# Side chains for the tail and loops of an FeS assembly SUF system protein

A protein surface made largely of leucine, isoleucine and proline, with stretches of exposed backbone and a few acidic groups, poses a mixed chemical problem. A binder has to cover the nonpolar parts without crowding them, while leaving the polar atoms with either water or a partner. Such a site lies around the C-terminal tail and neighbouring loops of the target here, an FeS assembly SUF system protein from Bacteroidota.

Target sequence: METDEDALAEVVIDKIKLVYDPEIPLNVYDLGLIYRVDINNYDVAITMTLTNPACPSGSEIAGAVKRVIEDIPGVRSTTVRVTFDPPYSPEMMSDAARLELGLL

Starting binder, a 70-residue minibinder: SRRASIKRKALKQRRILRKKAPGNPEAAELVDDLNDFIDEVDKYGDGDDVSDLERELERLRRDFVRILLQ

Nothing was measured in a lab: the structures, and the effect assigned to each swap, all came from computational prediction. Each candidate carried a single swap in the binder and was compared with the baseline, the best design up to that point.

The starting binder used two helices. Helix 1 ran along the target's tail, Leu99 to Leu104, and reached target Glu23 and Pro25. Helix 3 presented mostly hydrophobic side chains to target Leu101 and Leu103 and to a patch that included Ile24, Thr51, Tyr88 and Pro90.

## Helix 3 and the nonpolar surface

The first candidate, Phe64→Met, was predicted to bind far more weakly. The binder's phenylalanine had rested against target Leu101 and Leu103, whereas the methionine version could not be placed reliably on the target. Methionine is also hydrophobic, but it is flexible and lacks a broad face, so the two leucines may have needed a rigid ring to lie against. Phe64 stayed.

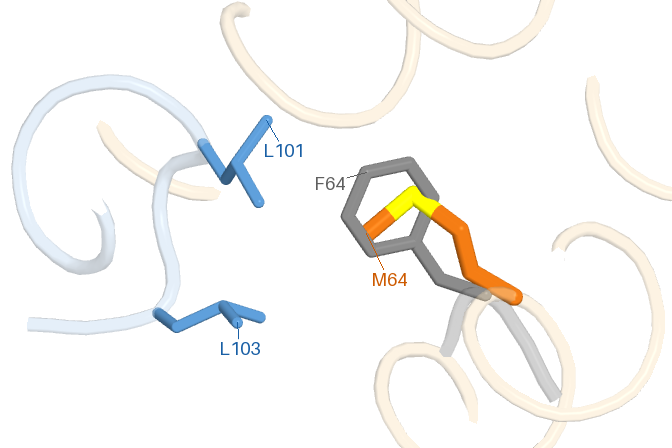
Phe64→Met laid onto the earlier design's pose beside target Leu101 and Leu103, with the old side chain in gray, the new one in orange and target residues in blue. Here and below, any dashes link polar atoms that lie close in one sampled model; only those that persist from model to model count as bonds in the text.

With Val65→Leu, predicted affinity rose. Valine on helix 3 had touched target Pro90 and Leu103, while leucine touched only Leu103, so the gain did not come from reaching more residues. Leucine may have fitted Leu103 more closely, and it generally suits a helix better than β-branched valine does. This candidate became the baseline.

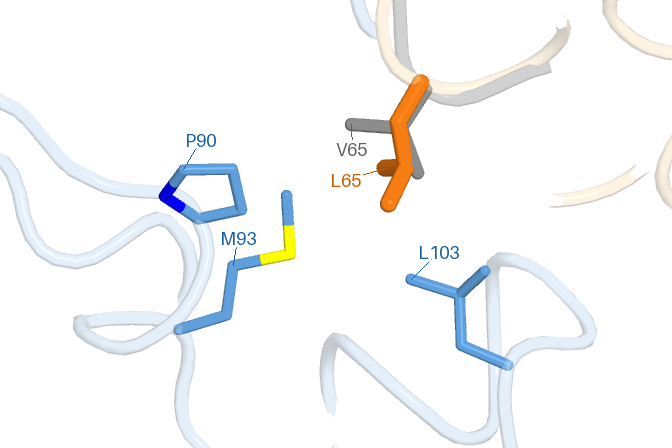
Val65→Leu near target Pro90, Met93 and Leu103.

Leu65→Phe, at the same position, was expected to hurt badly. Where leucine had met target Leu103, phenylalanine left the complex without a dependable model. A plausible reading is that this space accepted an aliphatic side chain but could not accommodate a wide, rigid ring. Leu65 was retained.

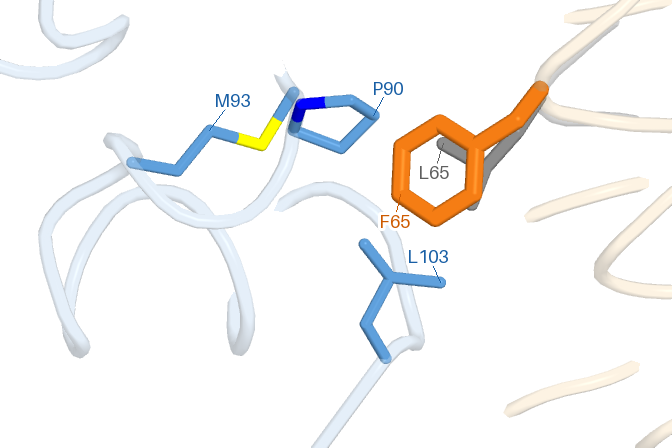
Leu65→Phe with target Pro90, Met93 and Leu103.

One helical turn further along, Leu69→Tyr sharply reduced predicted binding. The binder's leucine had lain against target Thr51, Tyr88 and Pro90, and no trustworthy arrangement emerged for tyrosine. Tyrosine brings both a ring and a hydroxyl that is costly to bury without a partner, and this candidate alone could not separate the two. The swap was dropped.

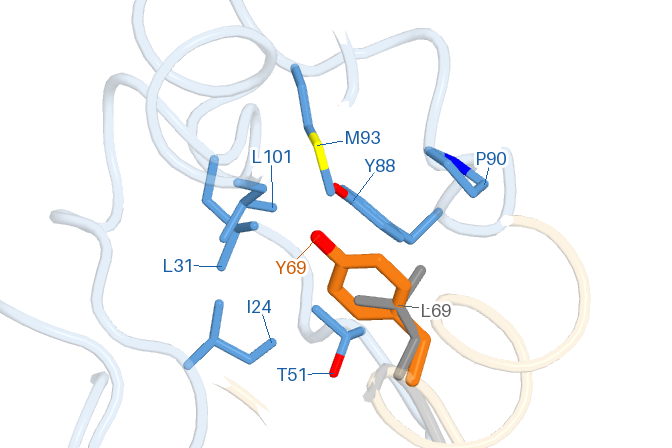
Leu69→Tyr superimposed on the earlier design's pose among target Ile24, Leu31, Thr51, Tyr88, Pro90, Met93 and Leu101.

For Phe64→Trp, predicted affinity fell steeply. In this baseline the binder's phenylalanine contacted target Leu103, but with tryptophan the position of the binder became uncertain. Taken with the methionine result, this suggested that position 64 depended on shape: neither a flexible chain nor a larger double ring could stand in for phenylalanine, which remained.

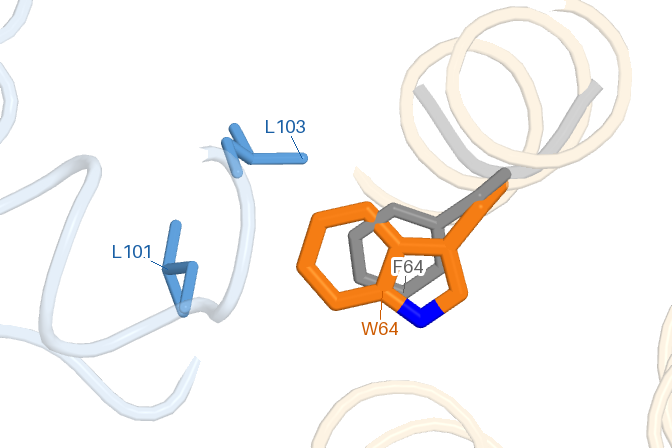
Phe64→Trp beside target Leu101 and Leu103.

The candidate carrying Arg61→Ala was predicted to bind more tightly. Arginine on helix 3 had leaned on target Leu103 without forming a salt bridge to the target, and alanine only grazed that leucine. The contacts alone did not explain the gain. Removing a long, charged side chain from the edge of a nonpolar patch may have relieved crowding or the cost of shedding water. Ala61 joined Leu65 in the new baseline.

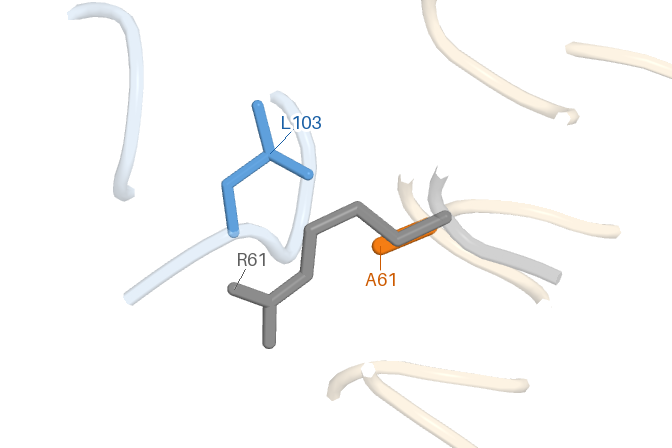
Arg61→Ala next to target Leu103.

## The middle of helix 1

Ile16→Arg lowered predicted affinity. The binder's isoleucine had sat against target Pro25 and Leu101. Arginine kept Leu101 but left Pro25, instead lying along target Glu100 and forming a salt bridge with it. Elsewhere, binder Arg15 also paired with Glu100, binder Gln70 gained a backbone hydrogen bond to target Asn52, and binder Leu69 lost a contact it had by then made with target Met93.

The new polar interactions apparently did not repay the lost hydrophobic ones. Salt bridges near a protein's surface compete with water and often contribute less than their appearance suggests. The baseline kept Ile16.

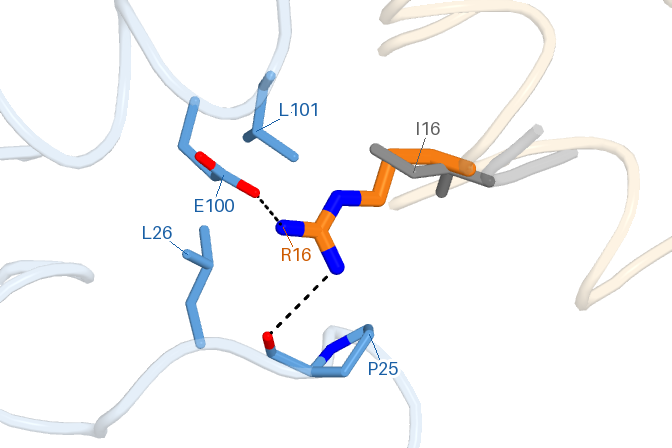
Ile16→Arg among target Pro25, Leu26, Glu100 and Leu101.

## The C-terminal end of helix 3

Predicted binding improved with Leu69→Phe. Leucine had contacted target Thr51, Tyr88, Pro90 and Met93, and phenylalanine kept all of these while extending to Ile24 and Leu31. Binder Lys20 also gained a hydrogen bond to the backbone of target Glu23. The ring seemed to fill a mostly hydrophobic pocket that leucine had only partly occupied. Since tyrosine differs only by its hydroxyl, that group now looked the likelier cause of the earlier loss, although tyrosine had been tried while Arg61 was still present. Phe69 was carried forward with Ala61 and Leu65.

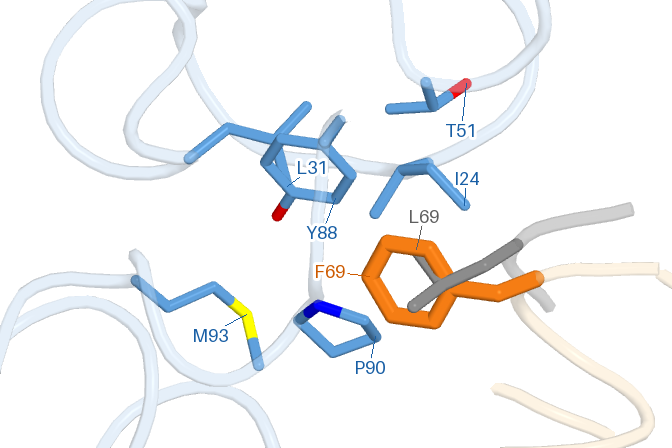
Leu69→Phe surrounded by target Ile24, Leu31, Thr51, Tyr88, Pro90 and Met93.

Leu65→His was predicted to weaken binding greatly. Histidine touched target Pro90 in place of Leu103, and binder Phe69 lost its contact with target Thr51. A polar ring is a poor partner for a leucine, and it may also have disturbed the seating of the nearby phenylalanine. Both rings tried at position 65 had fared much worse than leucine, which stayed in place.

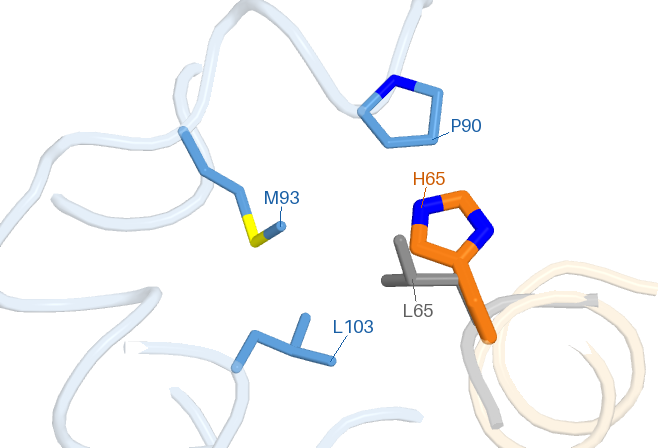
Leu65→His alongside target Pro90, Met93 and Leu103.

## Opposite the target's tail

On helix 1, Gln13→Val caused a large fall in predicted affinity. The binder's glutamine had made a hydrogen bond to the backbone of target Gly102, and the valine candidate had no well-defined bound structure. Glycine has no side chain, which leaves its backbone accessible to a polar partner. Valine cannot supply a side-chain hydrogen bond, and this probably accounted for much of the loss. Gln13 was kept.

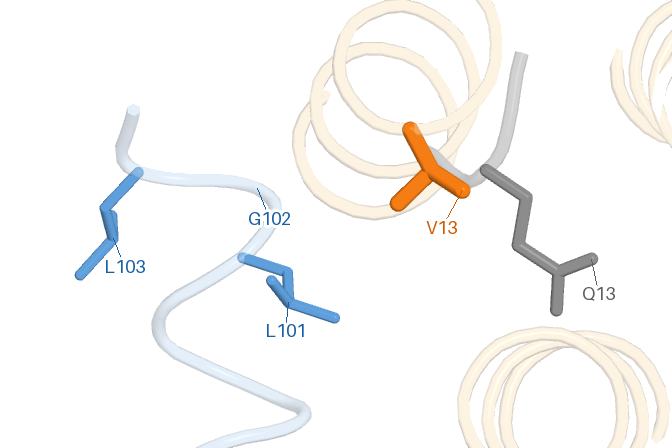
Gln13→Val facing target Leu101, Gly102 and Leu103.

Back on helix 3, Ala61→Ser left predicted binding essentially unchanged. Like alanine, serine only brushed target Leu103. Binder Arg8 lost its hydrogen bond to the backbone of target Leu104, with no evident penalty. Both small residues were acceptable at position 61, consistent with the idea that removing arginine's bulk or charge had been the useful change. The baseline stayed with alanine.

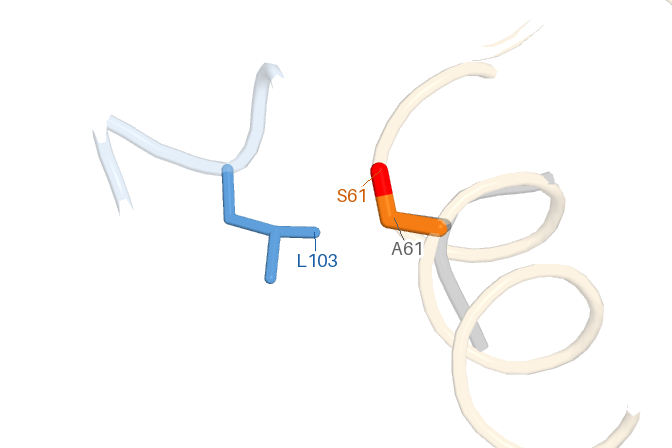
Ala61→Ser close to target Leu103.

Arg15→Ala was expected neither to help nor to hurt. This helix 1 arginine had made only a glancing contact with target Glu100, and alanine made no consistent contact at all. The hydrogen bond from binder Lys12 to the backbone of target Leu99 also disappeared. Both interactions seemed peripheral, but with nothing gained, the swap was not adopted.

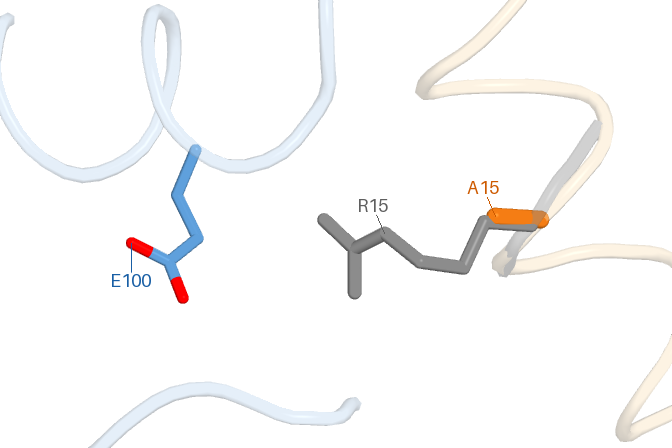
Arg15→Ala across from target Glu100.

With Lys12→Thr, predicted affinity again held about level. The binder's lysine had hydrogen-bonded to the backbone of target Leu99 and lain against Gly102. Threonine gave up the bond and touched Leu101 and Gly102. The new contact may have offset the loss, or the bond may have been worth little, as the preceding candidate also suggested. Lys12 remained in the baseline.

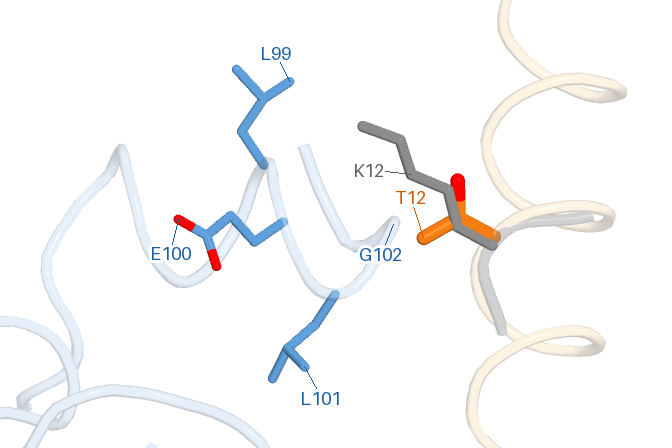
Lys12→Thr along target Leu99, Glu100, Leu101 and Gly102.

A turn earlier on helix 1, Lys9→Arg made little difference to predicted binding. Lysine had stretched across target Gly102 and Leu104. Arginine preserved both contacts and added a hydrogen bond to the Gly102 backbone, which brought no clear benefit. The two long, positively charged side chains appeared interchangeable here, and lysine was retained.

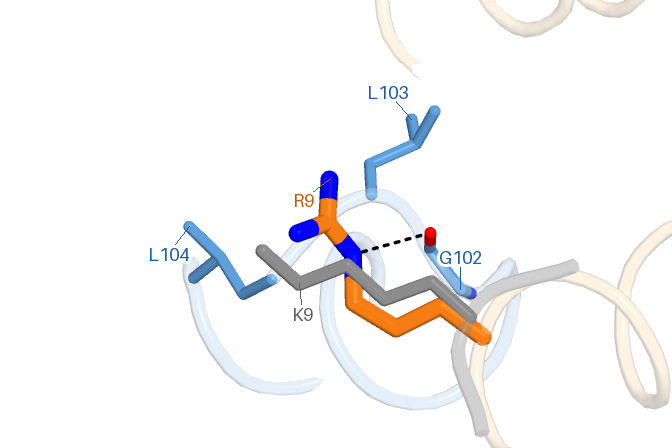
Lys9→Arg over target Gly102, Leu103 and Leu104.

The candidate with Lys9→Glu was predicted to bind much more weakly. Lysine's contacts with target Gly102 and Leu104 gave way to a complex that could not be modelled with confidence. Leu104 ends the target chain as shown, and the tail also carries Glu100, so a glutamate may have been repelled by the nearby negative charge. That would fit the tolerance of both lysine and arginine, though glutamate's shorter reach could have contributed. The swap was discarded.

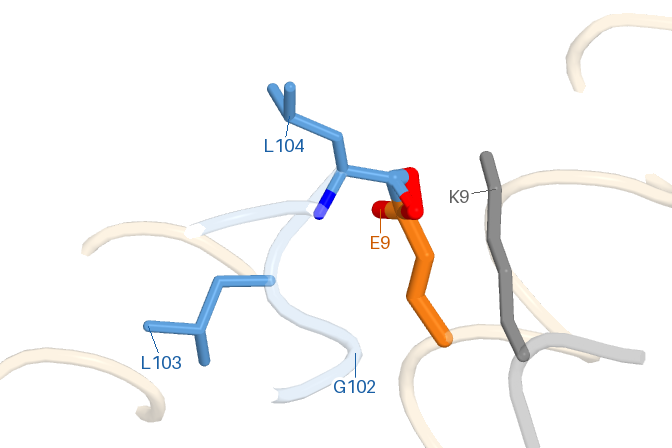
Lys9→Glu opposite target Gly102, Leu103 and Leu104.

Gln13→Phe reduced predicted binding by a wide margin. The ring settled against target Gly102 and Leu103, but glutamine's hydrogen bond to the Gly102 backbone was gone. Binder Arg8 and Lys9 also lost their hold on target Leu104, suggesting that the tail had shifted. Nonpolar residues both small and large had now done poorly at position 13, which pointed to a need for a hydrogen-bonding group. Glutamine stayed.

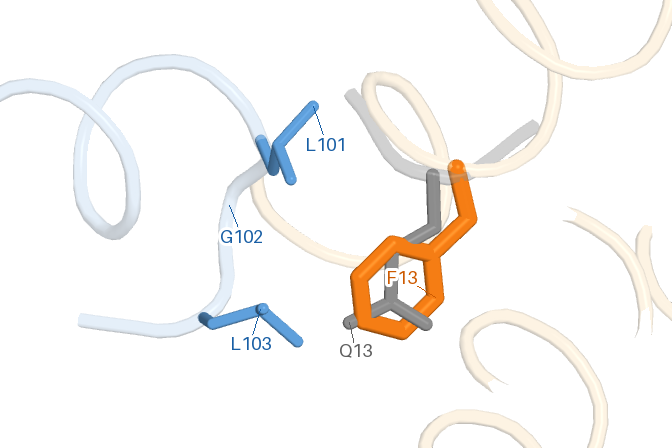
Gln13→Phe against target Leu101, Gly102 and Leu103.

## The pocket beside target Tyr88

For Phe69→Val, predicted affinity dropped substantially. Valine reached only target Tyr88 and Pro90, giving up Ile24, Leu31, Thr51 and Met93. Binder Leu65 picked up a contact with Pro90, while binder Arg8 and Lys20 lost their hydrogen bonds to the backbones of target Leu104 and Glu23, respectively. Valine was probably too short to fill the pocket, in keeping with the order of phenylalanine over leucine. Phe69 was kept.

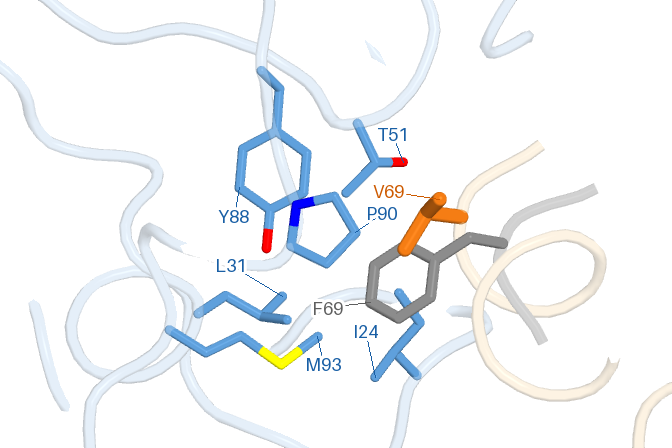
Phe69→Val amid target Ile24, Leu31, Thr51, Tyr88, Pro90 and Met93.

## The assembled interface

The best design overall combined Arg61→Ala + Val65→Leu + Leu69→Phe, all on helix 3. It was predicted to bind far more tightly than the starting binder, and its interface was modelled with confidence.

Final binder: SRRASIKRKALKQRRILRKKAPGNPEAAELVDDLNDFIDEVDKYGDGDDVSDLERELERLARDFLRILFQ

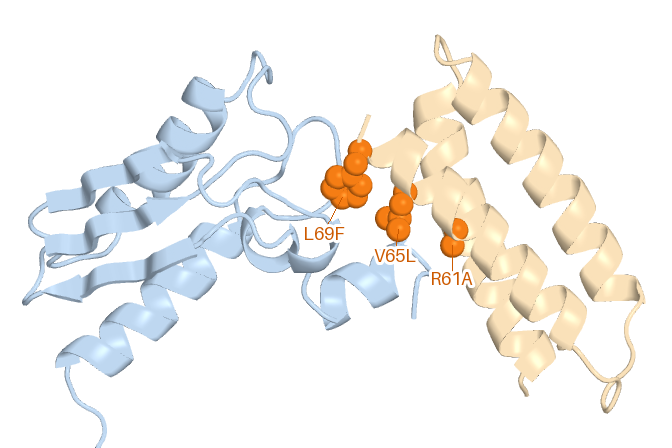
The whole final complex, with the target in pale blue, the binder in pale orange and the side chains changed from the start (Ala61, Leu65 and Phe69) as orange spheres.

On helix 3, the predictions favored closely fitted hydrophobic side chains: phenylalanine at binder position 69 for the pocket running from target Ile24 and Leu31 to Tyr88 and Met93, phenylalanine at 64 against target Leu101 and Leu103, and leucine at 65 against Leu103. Position 61 did best with a small residue. Binder Leu68 contacted target Ile24 and Leu101 but was never varied.

On helix 1, they favored a hydrogen-bonding glutamine at 13 for the target's Gly102 backbone, a long positive side chain at 9, and hydrophobic isoleucine at 16 against target Pro25 and Leu101. Positions 12 and 15 tolerated the swaps tried. Binder Arg8 and Lys20 made polar contacts with target Leu104 and Glu23, though their importance was not tested directly.

The predictions argued against methionine or tryptophan at binder position 64, rings at 65, tyrosine or a short side chain at 69, arginine at 61, nonpolar residues at 13, negative charge at 9, and trading the hydrophobic contact at 16 for a salt bridge.